The target was an acylphosphatase from Parachlamydiales, a member of a family of small enzymes that hydrolyse acyl phosphates. Its sequence, which may represent one domain of the protein, was: MEHSSQDVYEMHAIVKGEVQGVGFRALTRYQAQGLGLRGTVRNLSDGTVEIYAQGSKQRLEELIQKLKEEALPGQIEEASIEYFPIEQCHDDFRILH

The starting design was a 93-residue minibinder with the sequence: MFLTPKERRLKEALERFIGQLDDIIADETVSEEQREDVRKLARDVKAAAKKKTPQEVARLMEKKHRAEKKPSKLVAQLLKLFRLAIEAEERRN

Modelled complex:
Amino acid sequence: MEHSSQDVYEMHAIVKGEVQGVGFRALTRYQAQGLGLRGTVRNLSDGTVEIYAQGSKQRLEELIQKLKEEALPGQIEEASIEYFPIEQCHDDFRILH
Amino acid sequence: MFLTPKERRLKEALERFIGQLDDIIADETVSEEQREDVRKLARDVKAAAKKKTPQEVARLMEKKHRAEKKPSKLVAQLLKLFRLAIEAEERRN
């Protein structure tokens, strides 16, 4: 995991749109791994995707930007995003089922 | 084998791409038809990677995809993302 000694955050995002059954969780893990982020991504029963990602705030913001740029056009309709400071990170970035 | 930093980044991009393909193959919410299309791609990518650079793999897979009678939109998007990742690493001297 990469982070500054001062800035480790957890991002909680709920993504709405055409985001289930289209490889979006795999895209999320792919991009998070490239950014050195830890966390999880999972489908929720209401059709949304939930992301918990951990790392520097800069890298977390980059993850969101990359997902917006690399999703199919119109695929992401809305995302709610919150950031929380944290003390510990996960060991990896995992897809949850 | 000794790899330059750029060569290492390109190899890592290919490895992440393979992981992305494996994740989609394992995703039961993706249709079986699409998972089978991605399985074929993953097999071809893994076989090509044994003898080709990541850049050569990207070009070969796009060439094979353009020759498909019934091209998969998901495969097309995956190959576009891979090509862009390779191009970004090539620009980062």

The site lay mainly along the target helix bearing R25, A26, R29 and Y30. From helix 1 of the binder, R16 rested against target Y30, Q33 and G34, Q20 against target A26 and Y30, and I24 against target A26. Binder D23 formed a salt bridge with target R29 and also contacted target A26 and I95. In the following loop, binder D27 paired with target R25, and binder V30 met target G21. From helix 4, binder Q77 hydrogen-bonded to the backbone of target E70 and touched target L72, while binder L81 lay against target E70.

All structures and changes in binding described here came from computational prediction, and none was measured experimentally. Each variant was made from the best design so far, the incumbent, and its edit was carried forward only if it improved on that design.

The first edit, F17M, was predicted to weaken binding greatly. Binder F17, in helix 1, had only grazed target Y30, yet with methionine there the binder could not be placed on the target with confidence. So slight a contact did not explain the loss, although the aromatic ring may have helped to support the neighbouring interface residues.

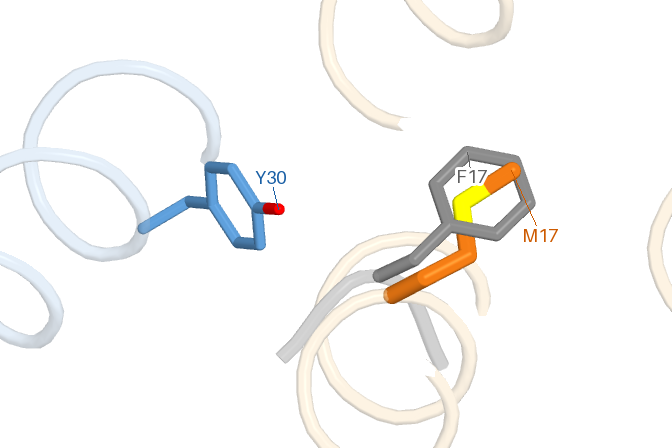
Binder edit F17M beside target Y30, with the old side chain in gray, the new one in orange and the target's residues in blue. Only one of the repeated predictions is pictured each time, with dashes for its possible hydrogen bonds; a bond that most other predictions lack is treated as absent in the text.

Following D27S, the binder was expected to bind far less tightly. The loop aspartate had formed a salt bridge with target R25, and the serine variant had no reliable binding pose. Serine is short and neutral, so the likely cause was the removal of a negative charge facing the arginine.

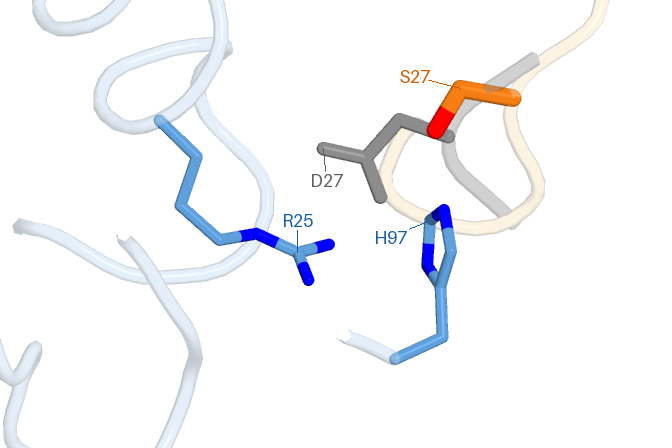
Binder edit D27S, with target R25 and H97.

The L74M variant engaged the target more strongly in the prediction than the incumbent did. In helix 4, binder L74 had scarcely reached target V22, whereas methionine packed against it. The longer, more flexible side chain probably closed a small gap to this nonpolar loop residue. L74M was carried forward, and the variant became the incumbent.

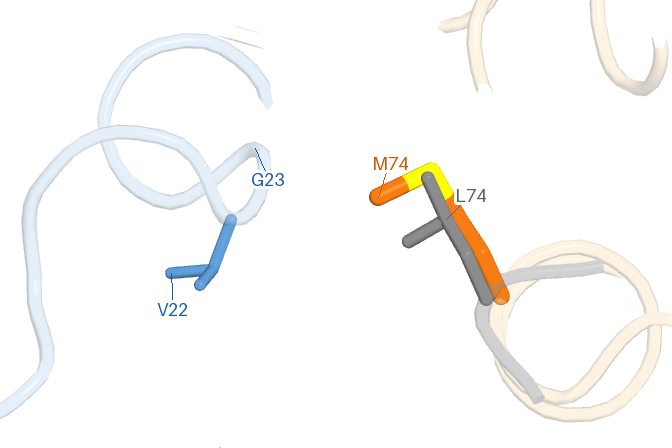
Binder edit L74M, with target V22 and G23.

For predicted binding, D23A was very harmful. Binder D23 had paired with target R29 while lying against target A26 and I95. Alanine kept no persistent contact with the target, and the binder adopted a different pose. This suggested that the aspartate helped to fix helix 1 in position, though its charge and its packing were lost together and could not be weighed separately.

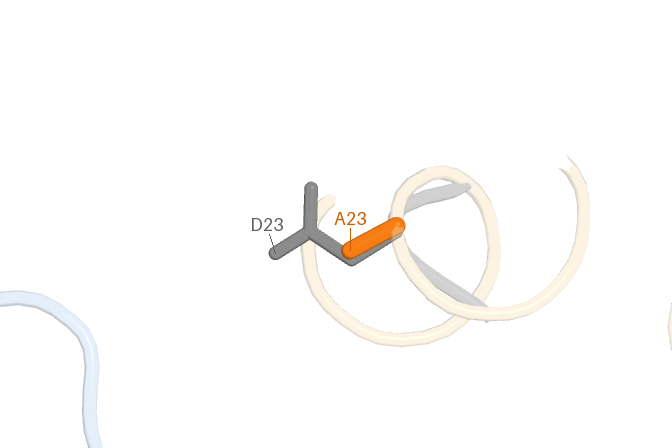
Binder edit D23A, with the earlier binder superimposed on the variant's pose and no target residue near enough to draw.

Q34K was predicted to leave binding essentially unchanged, and the incumbent was retained. Binder Q34, in helix 2, had made only marginal contact with target G21, and lysine made no consistent contact at all. The position appeared too peripheral for the added positive charge to matter.

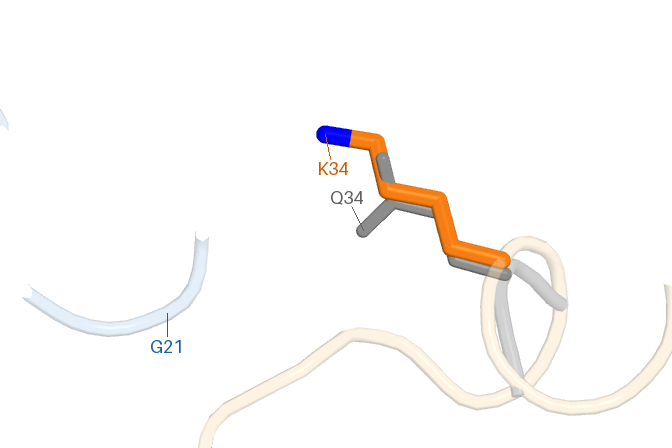
Binder edit Q34K, with target G21.

With D27E, the binder was expected to hold the target much less tightly. The salt bridge from binder D27 to target R25 gave way to a complex that could not be modelled confidently. Glutamate preserves the charge but adds a methylene group, which implied that the placement of the carboxylate mattered in this loop.

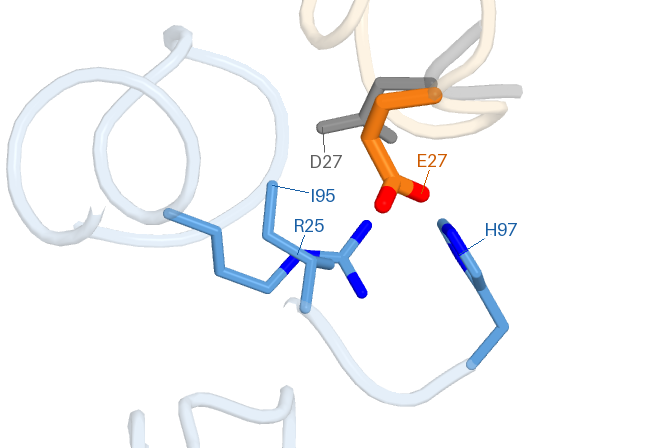
Binder edit D27E, overlaid on the incumbent's pose, with target R25, I95 and H97.

The D27Q variant was computed to engage the target far less strongly than the incumbent, and it too lacked a dependable pose. Glutamine can form hydrogen bonds, but it is longer than aspartate and cannot reproduce the salt bridge to target R25. Together, the three replacements suggested a preference for a side chain that was both short and acidic.

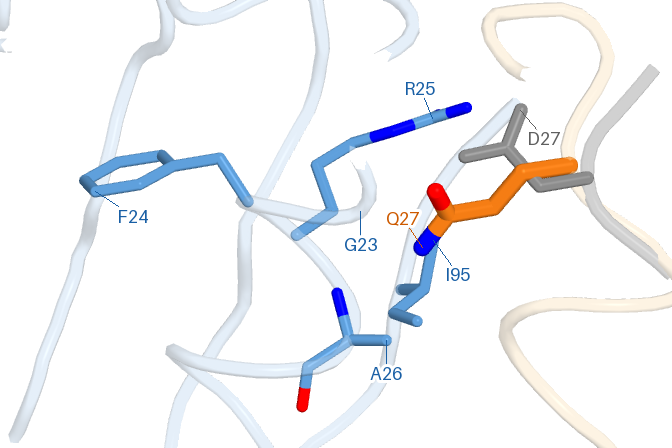
Binder edit D27Q, overlaid on the incumbent's pose, with target G23, F24, R25, A26 and I95.

For modelled binding, T29I was severely detrimental. Binder T29, in the same loop as D27, had lightly touched target G21, R25 and N43, and with isoleucine no convincing arrangement of the complex emerged. Those faint contacts did not establish a cause. Replacing the hydroxyl with a bulkier nonpolar group may have crowded this polar spot or disturbed the loop.

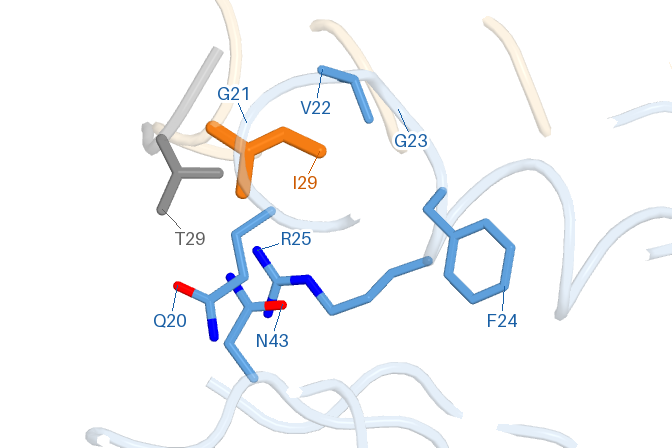
Binder edit T29I, overlaid on the incumbent's pose, with nearby target residues including G21, R25 and N43.

Q20M was predicted to strengthen binding greatly. At this position in binder helix 1, glutamine and methionine both lay against target A26 and Y30, so the gain seemed to come from better chemistry against the same partners. Methionine has a similar reach but no polar amide to bury, which should suit a surface formed by a methyl group and an aromatic ring. The new incumbent carried Q20M+L74M.

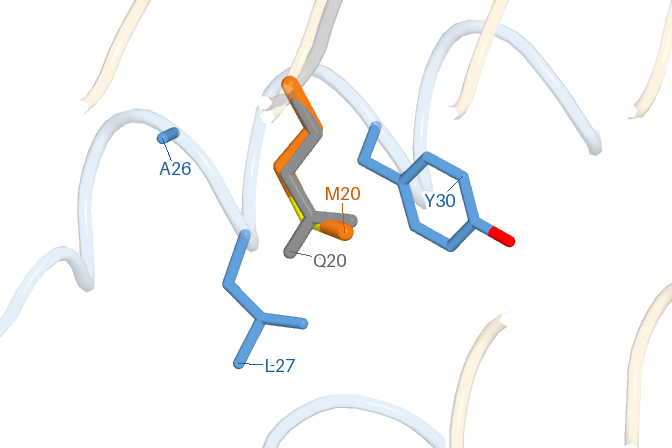
Binder edit Q20M, with target A26, L27 and Y30.

Following F17W, the binder was expected to bind about as tightly as the incumbent. Tryptophan settled against target Y30, which phenylalanine had only brushed, and binder M20 gained a contact with target L27. The larger ring thus added packing without an evident advantage, and the edit was not kept.

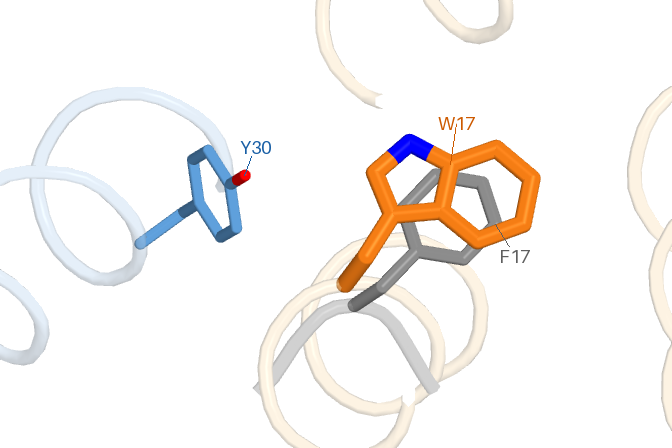
Binder edit F17W, with target Y30.

The D27E variant, now made in the presence of M20, engaged the target less strongly in the prediction than the incumbent did. This time glutamate retained the salt bridge to target R25 and also packed against that residue. The improved interface may have cushioned an edit that had earlier been far more damaging. Aspartate was still preferred, perhaps because a shorter side chain gives up less freedom on pairing.

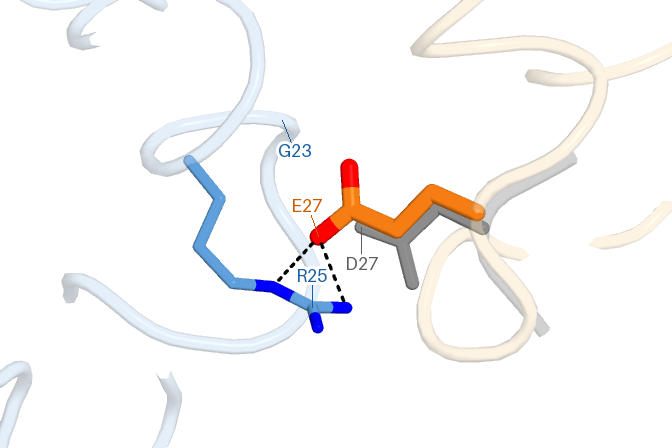
Binder edit D27E in the design carrying M20, with target G23 and R25.

For predicted binding, F17L was inconsequential. Leucine, like phenylalanine, made only glancing contact with target Y30, while binder M20 again reached target L27. An aromatic ring at binder position 17 therefore seemed unnecessary in this background, but with no improvement F17 remained.

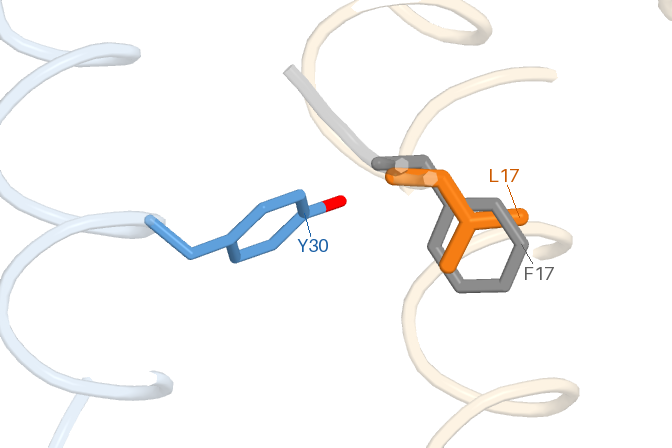
Binder edit F17L, with target Y30.

The prediction for F82M was that binding would stay about the same. Binder F82, in helix 4, had just reached target Y30, whereas methionine had no lasting contact with the target. Binder M20 picked up target L27 here as well. The ring's light touch apparently contributed little, and the incumbent stood.

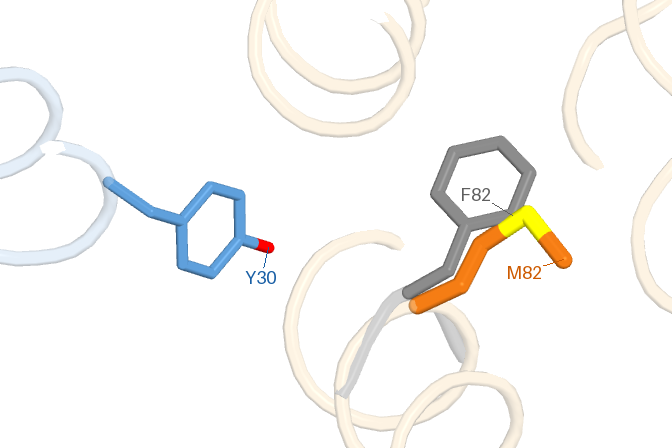
Binder edit F82M, with target Y30.

After F17M was repeated on the Q20M+L74M incumbent, the binder was expected to bind about as tightly as before. Methionine packed against target Y30, where phenylalanine had made slight contact, and binder M20 added target L27. The edit was not kept, but it contrasted sharply with the large loss from F17M in the starting design. The two retained edits had plausibly made the interface less dependent on F17, although this comparison could not divide the credit between them.

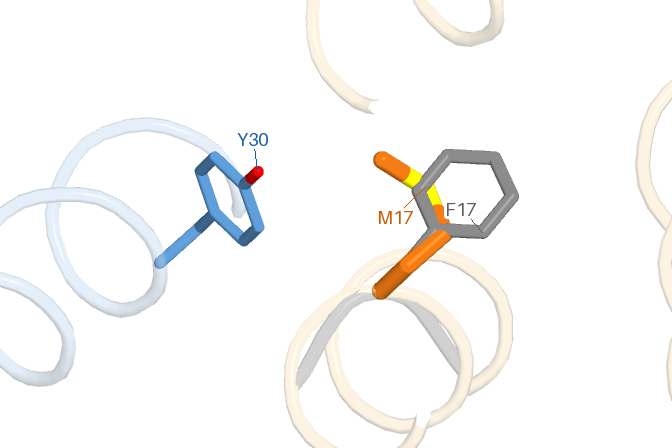
Binder edit F17M in the design carrying M20 and M74, with target Y30.

The E28D variant was modelled as engaging the target about as strongly as the incumbent, and was set aside. Neither acid at this binder loop position held a steady contact with the target. The length of an acidic side chain, which mattered at neighbouring position 27, presumably counted for little without a partner across the interface.

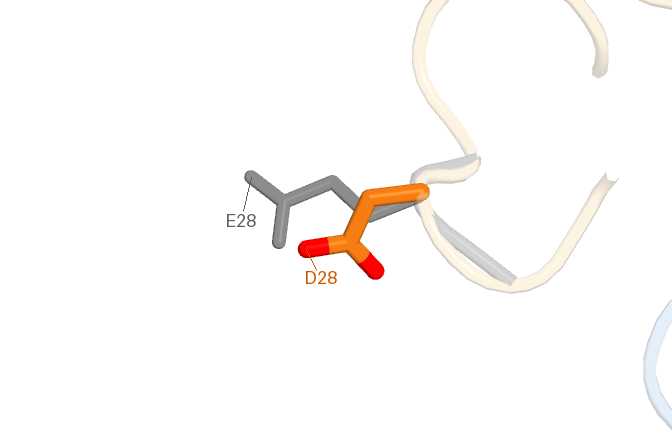
Binder edit E28D, with no target residue near enough to draw.

For computed binding, R16W was highly damaging. Binder R16 had extended from helix 1 across target Y30, Q33 and G34, and the tryptophan variant could not be positioned reliably. Arginine is flexible enough to lie along a helix surface while keeping its charged end in water. A broad, rigid indole probably could not follow the same contour.

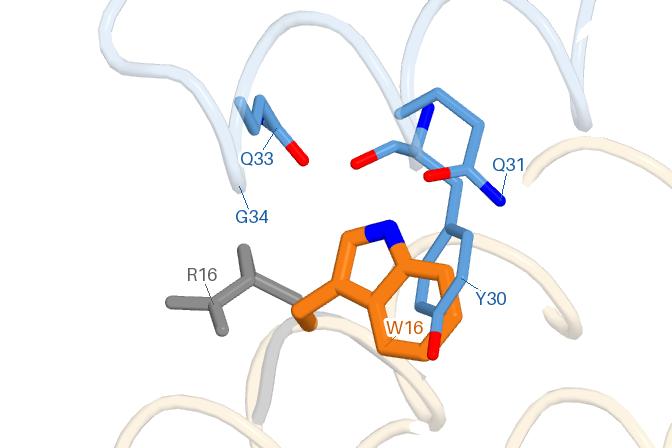
Binder edit R16W, overlaid on the incumbent's pose, with target Y30, Q31, Q33 and G34.

F82L was predicted to make little difference to binding and was not adopted. As with methionine at this binder position, the faint contact with target Y30 disappeared and binder M20 gained target L27. The agreement between the two variants suggested that a smaller hydrophobic residue was sufficient here.

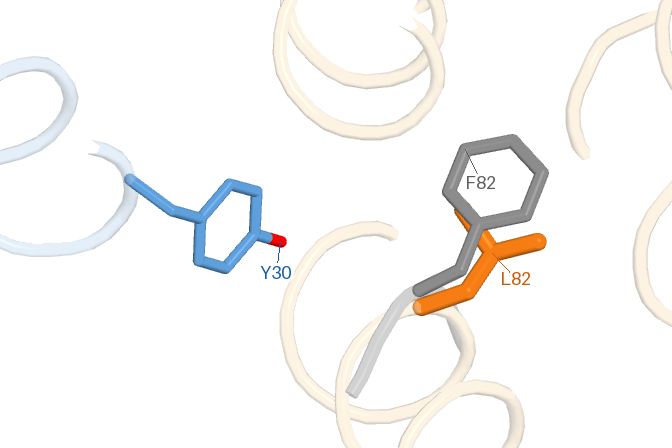
Binder edit F82L, with target Y30.

Following T29Q, the binder was expected to bind about as tightly as the incumbent, which stayed in place. Threonine had only skimmed target G21, R25 and N43, whereas glutamine formed a hydrogen bond to target N43, and binder M20 also contacted target L27. The new bond may merely have replaced bonds to water. Set beside T29I, the result hinted that polar residues suited this position, but isoleucine had been tested before Q20M, so the comparison was indirect.

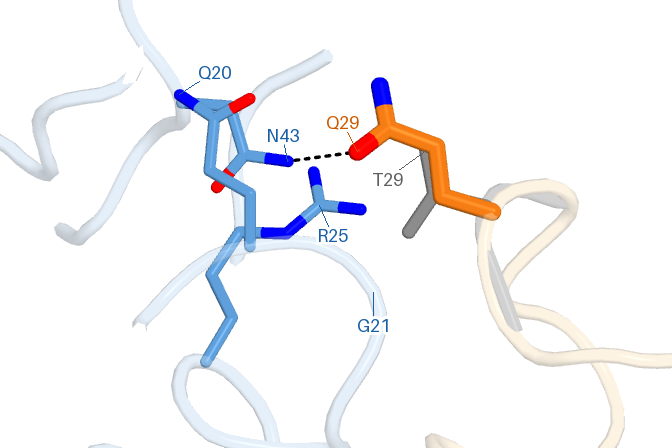
Binder edit T29Q, with the target's Q20, G21, R25 and N43.

The M20I variant was predicted to engage the target far less strongly than the incumbent. Isoleucine kept methionine's contacts with target A26 and Y30 and added target L27. Elsewhere, binder L81 lost its contact with target L27, and binder L84 gained one with target E70. The contacts alone did not account for so large a loss, but the stiffer, β-branched side chain may have fitted poorly and altered how helix 4 met the target. The edit was discarded.

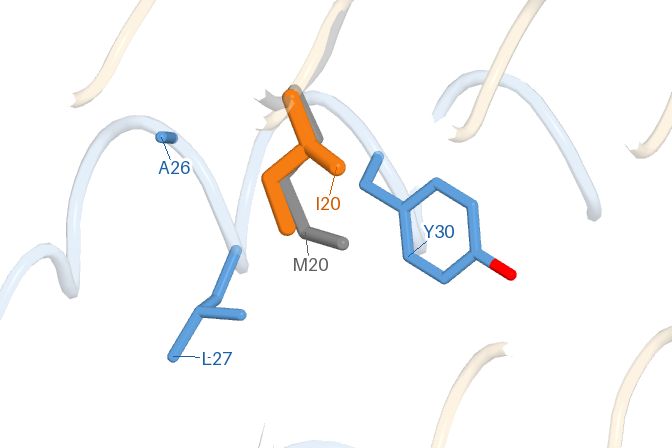
Binder edit M20I, with target A26, L27 and Y30.

The best design overall was Q20M+L74M, which had a confidently modelled interface and was predicted to bind far better than the starting design. Its sequence was: MFLTPKERRLKEALERFIGMLDDIIADETVSEEQREDVRKLARDVKAAAKKKTPQEVARLMEKKHRAEKKPSKMVAQLLKLFRLAIEAEERRN

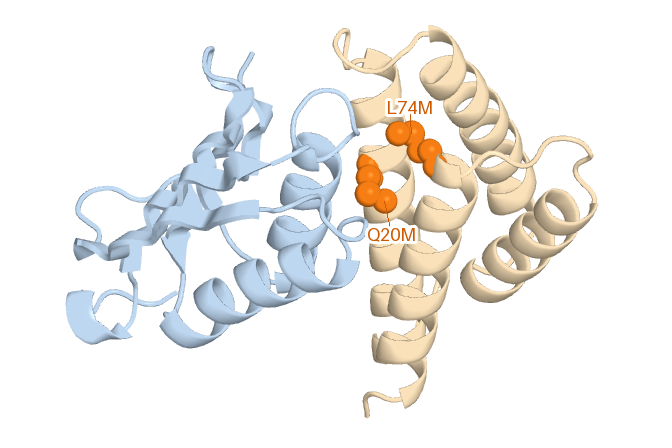
The final complex, with the target in pale blue, the binder in pale orange and the edited binder side chains M20 and M74 as orange spheres.

Taken together, the predictions favoured a binder that covered target A26 and Y30 with a flexible nonpolar side chain and met the nearby arginines with acids. Methionine at binder position 20 gave the largest gain, and both polar glutamine and branched isoleucine fared much worse. Binder D23 and D27 supplied the salt bridges to target R29 and R25, respectively, and binder R16 lay across target Y30, Q33 and G34. Binder I24, against target A26, and binder L81, against target L27 and E70, completed the interface, although neither was varied. Methionine was also favoured over leucine at binder position 74, even though its contact with target V22 was not among the main ones in the final complex.

The predictions argued against removing either aspartate, lengthening the one at binder position 27, or placing tryptophan at position 16 or isoleucine at position 20. Isoleucine at position 29 was likewise disfavoured in the one background tested. Once both methionines were present, binder positions 17 and 82 accepted the other hydrophobic residues tried, but extra contacts at the margins brought no predicted gain. What the predictions rewarded most was side chains of suitable charge, length and flexibility at binder positions 16, 20, 23 and 27.